# Designing a minibinder for an actinomycete SCP-domain protein

A tyrosine just past two consecutive prolines is the landmark of this site, where strands and loops lie beside arginine-rich helices. The target is a bacterial SCP orthologue domain-containing protein from Actinomycetes, possibly just one domain of it.

Target sequence: MPSKPTAAQRRYAALRSALDDQLAALGEAPHSGPDRPAPVLEACARAVLLARERGREPQRAALKAVVRGSLAELAERFPGHALEVRVPPYGAVQCLEGPRHTRGTPPGVVETDPLTWTALAAGELGWAEAADTHRVSASGVRADLSPLLPLWPPGPPRDPGPGNSR

Starting binder, 77 residues: MARYYLSFSGRDEDIDGYFDADDDESYDDLFDRAVDFVRDYFGEDLEADYHRNGNRLLIRIYFPDTDEYGYVFLERE

Here is the predicted structure of the unmutated complex.
Amino acid sequence: MPSKPTAAQRRYAALRSALDDQLAALGEAPHSGPDRPAPVLEACARAVLLARERGREPQRAALKAVVRGSLAELAERFPGHALEVRVPPYGAVQCLEGPRHTRGTPPGVVETDPLTWTALAAGELGWAEAADTHRVSASGVRADLSPLLPLWPPGPPRDPGPGNSR
Amino acid sequence: MARYYLSFSGRDEDIDGYFDADDDESYDDLFDRAVDFVRDYFGEDLEADYHRNGNRLLIRIYFPDTDEYGYVFLERE
């Protein structure tokens, strides 16, 4: 008996649609990697960052899908209630093992915007730089995401700039 | 009338939508409406509080039956 799509299936369809639309807006080839949630999420994050690199506004649907999927991934990898990570307006999660408050705000809080979060998750921005340039707000105990990031390994190393690599 | 964007994430659900409210509705009124929406969606008891950051509310929702959290961002469009 055929069944209606689950919430997870609808979430993935929205993510894939957002990736396809963002790549099309950039004039990039359609996604050719695995058609599974984790690779598609990373691909969408990198398409968002490519749009920004080209001076274009990333599409709202792509930003939203990346924030929600990557926050869910963070909480799955590091379950707990010691740290709250907020990325308005699209989502927030609690993560990291440790002491738990019975009510109110967790012991540590990090807040940032969707583009900064996407760059941190993809490893294109380091935590120390984000904190030093005030692109994140971090308060309380253990409000340091550096041990948890990036969520995806970087691609193959590229020659990062001037030097003797020839 | 003012239009508000509502964004909920939690319990493996991602929900967004819009609703209209009178210009003079308080933040407590808006909070109550957002919480009622989430309660109706899940059909469960919940506990919630909020705090304000500018024209945006962050609403933390706790589901005691499952020991889970959800989050609503509510902002004026």

Every structure and outcome here is computed, and none is measured. Each design adds substitutions to the incumbent, the best binder so far, and is compared with it.

## Design 1

Q: Binder Asp14 forms a salt bridge with target Arg11 and rests on target Arg68, while binder Leu58 lies against target Arg86. Which way, if any, would Asp14→Glu and Leu58→Lys move predicted binding?

A: Downward. Glu14 keeps the same partners, and Lys58 trades Arg86 for a salt bridge with target Glu111. The new charge pair may not repay the lost packing.

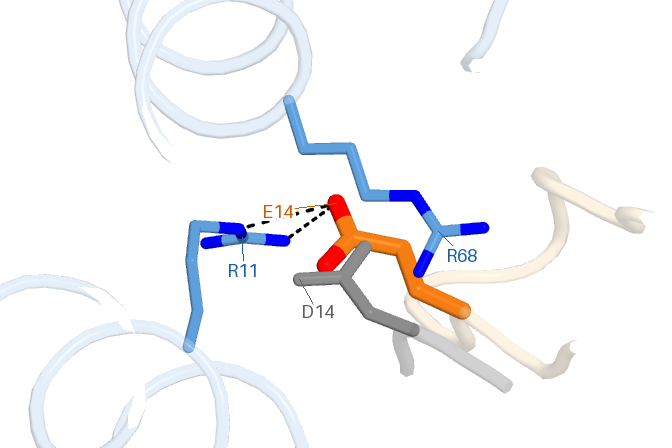
Asp14→Glu beside target Arg11 and Arg68, with the old side chain gray, the new one orange and target residues blue. Dashes in these pictures mark polar contacts in a single prediction; only those that persist from model to model count as bonds in the text.

## Design 2

Q: Binder Tyr18 grazes target Arg60. Binder Tyr71 hydrogen-bonds to target Glu84 and Gln94 and covers Ala92 and Val93. Is predicted binding lost with Tyr18→Arg and Tyr71→His?

A: Yes, it declines sharply. Arg18 brings positive charge close to the target's Arg60, and His71 no longer reaches Gln94. Repulsion and a smaller ring could both contribute.

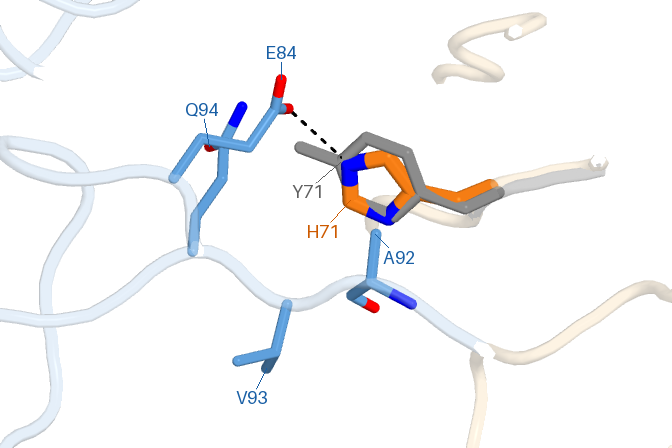
Tyr71→His with target Glu84, Ala92, Val93 and Gln94.

## Design 3

Q: Binder Asp14 pairs with target Arg11, and the binder's own Arg60 pairs with target Glu84. Would Asp14→Ile and Arg60→Val be expected to raise or lower binding?

A: Lower it, most likely by a lot. The binder cannot be placed reliably, so its new contacts are unknown. Neither hydrocarbon side chain can form a salt bridge, which is a plausible cause.

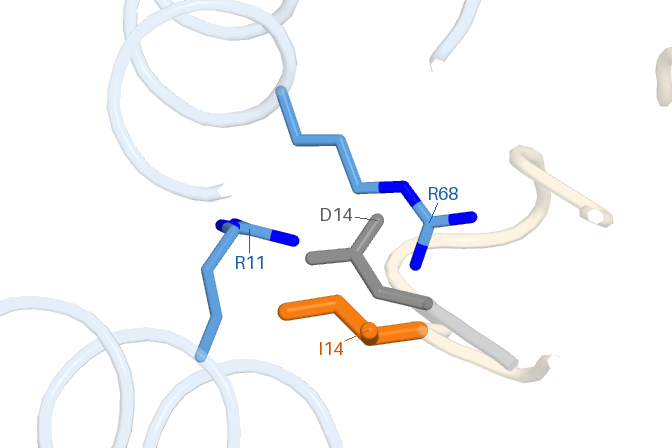
Asp14→Ile with target Arg11 and Arg68.

## Design 4

Q: Binder Arg60 pairs with target Glu84, close to the like charge of Arg86, and binder Glu75 brushes target Pro89. Do Arg60→Asn and Glu75→Ile weaken or strengthen the modelled association?

A: They weaken it greatly. Ile75 settles against Pro89, but the short, neutral Asn60 hardly reaches Glu84. The lost salt bridge probably outweighs any relief from repulsion.

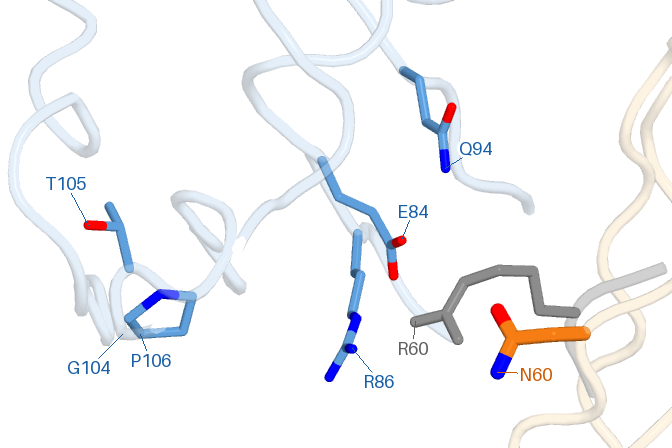
Arg60→Asn with target residues including Glu84, Arg86 and Gln94.

## Design 5

Q: Binder Ser9 skims target Tyr90, Gly91 and Ala92, while binder Asp14 engages target Arg11 and Arg68. True or false: Ser9→Gly and Asp14→Pro would favor predicted binding.

A: False; they would strongly disfavor it. Gly9 makes no lasting contact, and Pro14 loses Arg11 and only grazes Arg68. Besides removing a charge pair, the substitutions may unsettle the binder's sheet, since glycine and proline both suit strands poorly.

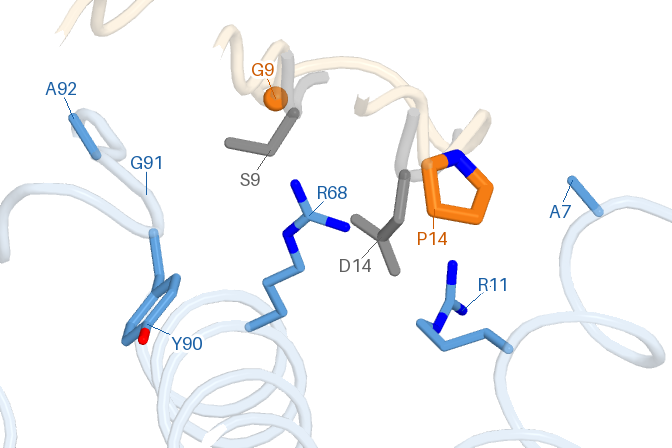
Ser9→Gly and Asp14→Pro with target Arg11, Arg68, Tyr90, Gly91 and Ala92.

## Design 6

Q: Binder Tyr5 lightly touches target Arg60, Lys64, Arg68, Pro89 and Tyr90. Binder Phe73 lies across the target from Pro88 to Ala92. What happens to predicted affinity with Tyr5→Gln and Phe73→Leu?

A: It falls steeply, and no dependable bound arrangement emerges. Losing the broad ring at 73 may matter, but its effect cannot be separated from that of losing Tyr5.

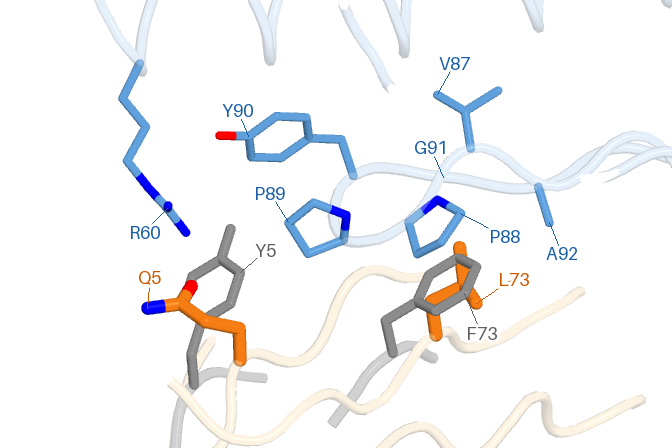
Tyr5→Gln and Phe73→Leu with target Arg60 and the stretch from Val87 to Ala92.

## Design 7

Q: Binder Leu58 rests on target Arg86, and binder Arg60 pairs with target Glu84. In what direction, if any, would Leu58→Ile and Arg60→Glu move computed binding?

A: Far downward. Ile58 still rests on Arg86, but Glu60 faces the like charge of Glu84. Valine, asparagine and glutamate at binder position 60 all accompany large drops, suggesting that its positive charge matters.

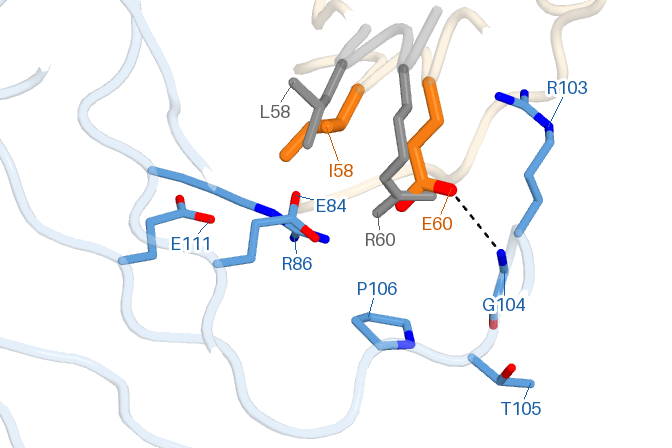
Leu58→Ile and Arg60→Glu with target residues including Glu84, Arg86 and Glu111.

## Design 8

Q: Binder Leu58 contacts target Arg86, and binder Phe73 spans target Pro88 to Ala92. Is modelled binding lost with Leu58→Phe and Phe73→Leu?

A: Yes, it declines heavily. Phe58 spreads over target Glu84, Arg86 and Ala92, but Leu73 gives up Tyr90 and Ala92, and binder Asp14 loses its arginine partners. Leu73 also appears in design 6, making it the likelier culprit.

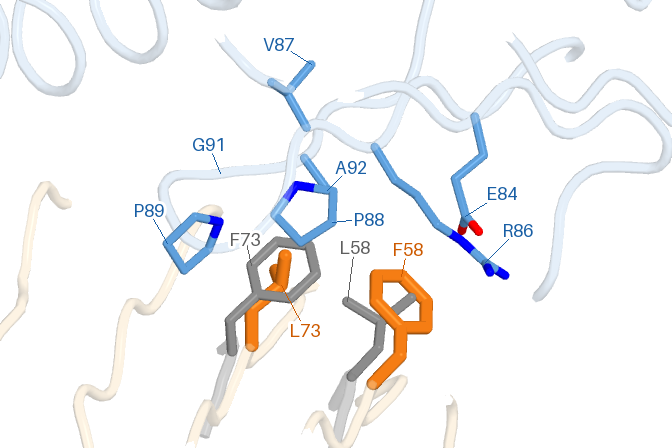
Leu58→Phe and Phe73→Leu with target Glu84, Arg86, Pro88, Pro89 and Ala92.

## Design 9

Q: Binder Ile15 just touches target Arg68, and binder Arg56 leans on target Pro88. Would Ile15→Trp and Arg56→Gln be expected to raise or lower binding?

A: Neither; binding would likely stay about the same, so the starting binder remains the incumbent. Trp15 hydrogen-bonds to Arg68 through its backbone, while Gln56 only skims Pro88 and Pro89. These positions may be tolerant, or the effects may cancel.

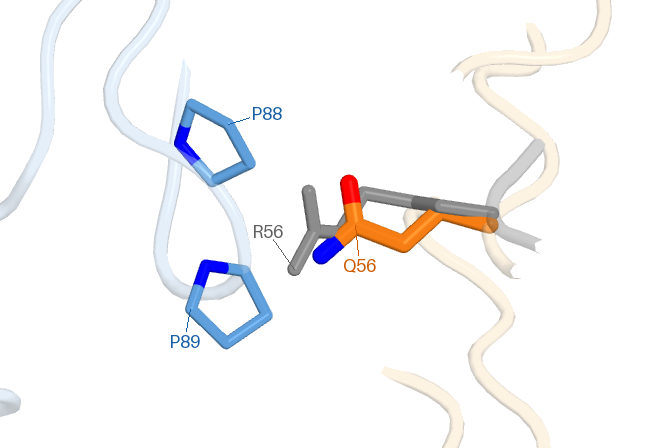
Arg56→Gln with target Pro88 and Pro89.

## Design 10

Q: Binder Leu58 lies on target Arg86. Binder Tyr71 covers target Ala92 and Val93 and hydrogen-bonds to Glu84 and Gln94. Do Leu58→Phe and Tyr71→Phe weaken or strengthen the predicted association?

A: They strengthen it, and both carry forward in a new incumbent. Phe58 covers target Glu84, Arg86 and Ala92, while Phe71 sits on Ala92, Val93 and Gln94. Binder Phe73 now reaches Arg86 too. Broader ring packing seems to outweigh the lost hydrogen bonds, though neither substitution is tested alone.

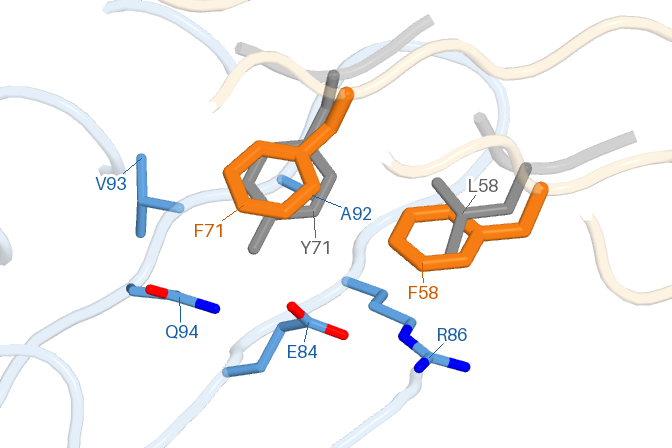
Leu58→Phe and Tyr71→Phe with target Glu84, Arg86, Ala92, Val93 and Gln94.

## Design 11

Q: Binder Ser7 hydrogen-bonds to the backbone of target Pro89 and touches Tyr90. Binder Phe73 now covers target Arg86 through Pro89, plus Gly91. True or false: Ser7→Leu and Phe73→Tyr would favor computed binding.

A: False; they would disfavor it strongly. Leu7 keeps Tyr90 but has no hydroxyl for the hydrogen bond. Tyr73 loses Arg86 and Val87, perhaps because its added hydroxyl shifts the ring.

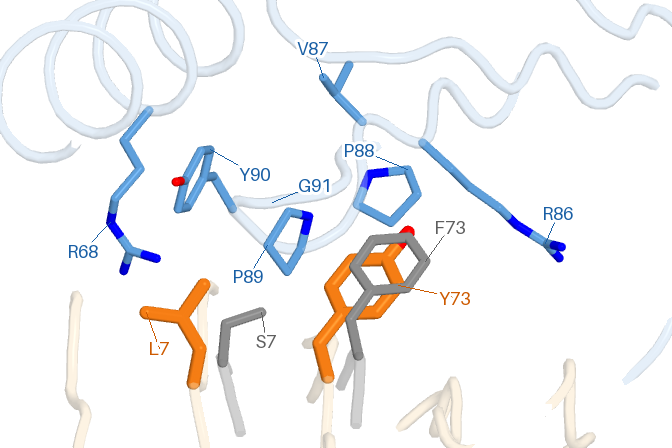
Ser7→Leu and Phe73→Tyr with target Arg68 and Arg86 through Gly91.

## Design 12

Q: Binder Asp12, in a loop, grazes target Ala7, while binder Phe73 covers target Arg86 through Pro89 and Gly91. What happens to predicted affinity with Asp12→Trp and Phe73→Tyr?

A: It falls. Trp12 only brushes target Ala7 and Arg11, and Tyr73 again loses Arg86 and Val87. The drop is smaller than in design 11, hinting that Leu7 carries a cost of its own there.

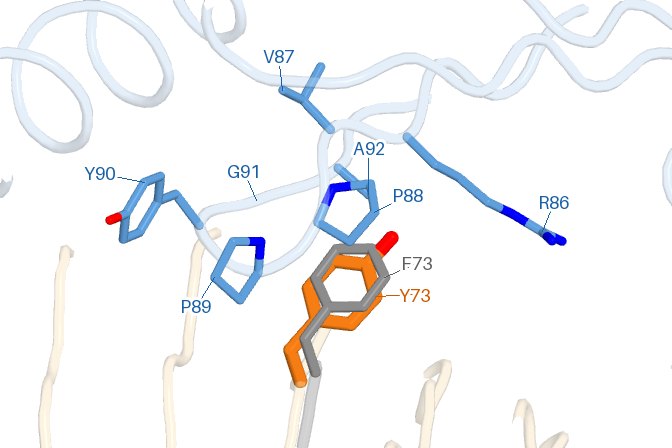
Phe73→Tyr with target Arg86 through Ala92.

## Design 13

Q: Binder Asp16 forms a salt bridge with target Lys64, and binder Tyr69 lightly touches target Gln94. Which way, if any, would Asp16→Gln and Tyr69→Phe move modelled binding?

A: Downward. Phe69 finds target His81 and Thr102, but neutral Gln16 scarcely meets Lys64. Binder Asp14 swaps its salt bridge with target Arg11 for ones with Lys64 and Arg68. This suggests that the basic patch needs more acid than remains.

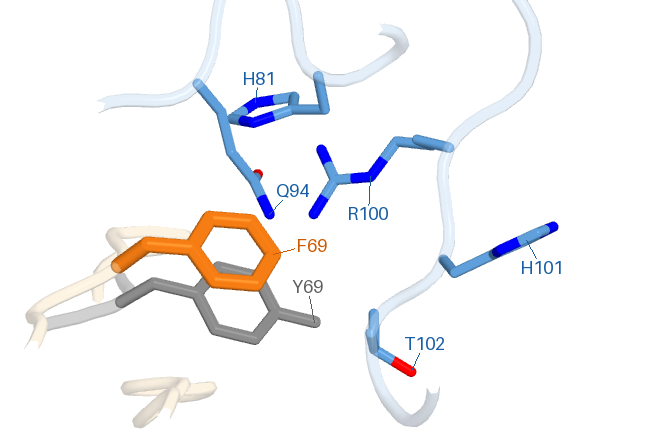
Tyr69→Phe with target His81, Gln94 and Arg100 through Thr102.

## Design 14

Q: Binder Asp14 engages target Arg11 and Arg68, and binder Phe73 covers target Arg86 through Pro89 and Gly91. Is predicted binding lost with Asp14→Glu and Phe73→Ile?

A: Yes, it declines. Glu14 keeps both partners, whereas Ile73 loses Arg86 and Val87. Poorer coverage is the more visible explanation, but Glu14 also appears in the weaker design 1 and may share the blame.

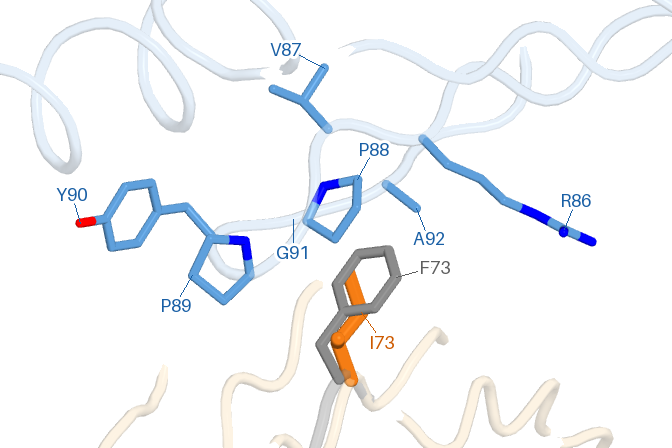
Phe73→Ile with target Arg86 through Ala92.

## Design 15

Q: Binder Ser9 hydrogen-bonds to the backbone of target Ala92, and binder His51 has no persistent target contact. Would Ser9→Thr and His51→Glu be expected to raise or lower binding?

A: Raise it, most likely, and both substitutions are kept. Thr9 preserves the hydrogen bond and adds packing against target Arg68 and Gly91, plausibly through its extra methyl group. Glu51 forms a salt bridge with target Arg86. Either or both could supply the gain.

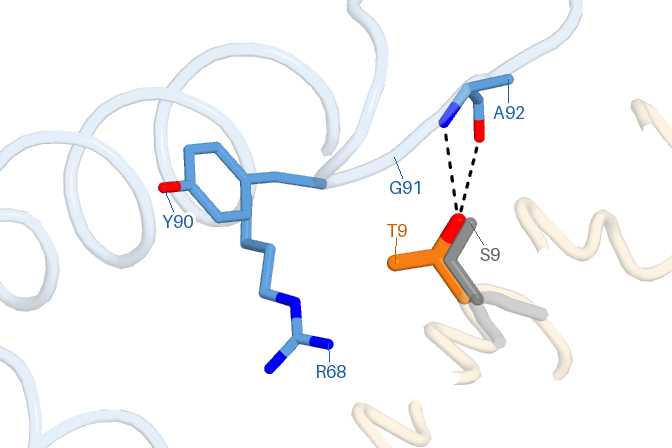
Ser9→Thr with target Arg68, Tyr90, Gly91 and Ala92.

## What this target wants

The best binder is design 15, carrying Ser9→Thr, His51→Glu, Leu58→Phe and Tyr71→Phe. It is predicted to bind far better than the start, with a confidently modelled interface.

Final sequence: MARYYLSFTGRDEDIDGYFDADDDESYDDLFDRAVDFVRDYFGEDLEADYERNGNRLFIRIYFPDTDEYGFVFLERE

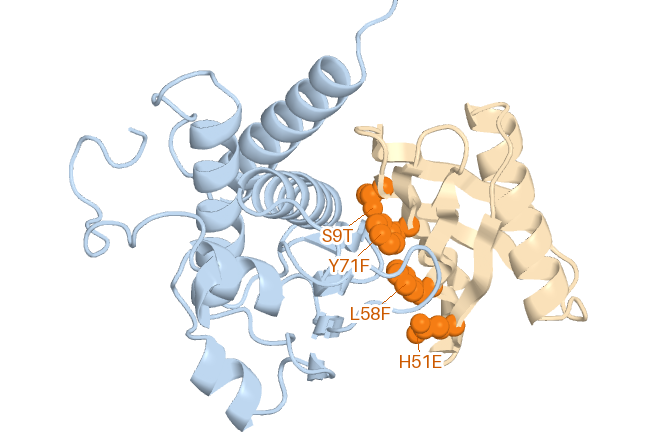
The whole final complex, with the target pale blue, the binder pale orange and side chains that differ from the start as orange spheres.

The predictions favor phenylalanines at binder positions 58, 71 and 73, together covering much of the target from Glu84 to Gln94. They also favor small hydroxyl side chains at binder positions 7 and 9, which hydrogen-bond to the target backbone at Tyr90 and Ala92.

Around this core, they favor matched charges: binder Asp14 for target Arg11, binder Asp16 for target Lys64 and Arg68, binder Glu51 for target Arg86, and binder Arg60 for target Glu84.

Since all substitutions come in pairs, single-position rules are inferences. Still, the predictions argue against replacing binder Phe73, even with tyrosine, or binder Arg60 and Asp14. They also discourage neutralizing binder Asp16, putting glycine or proline in the contacting strands, and adding positive charge beside the target's arginines.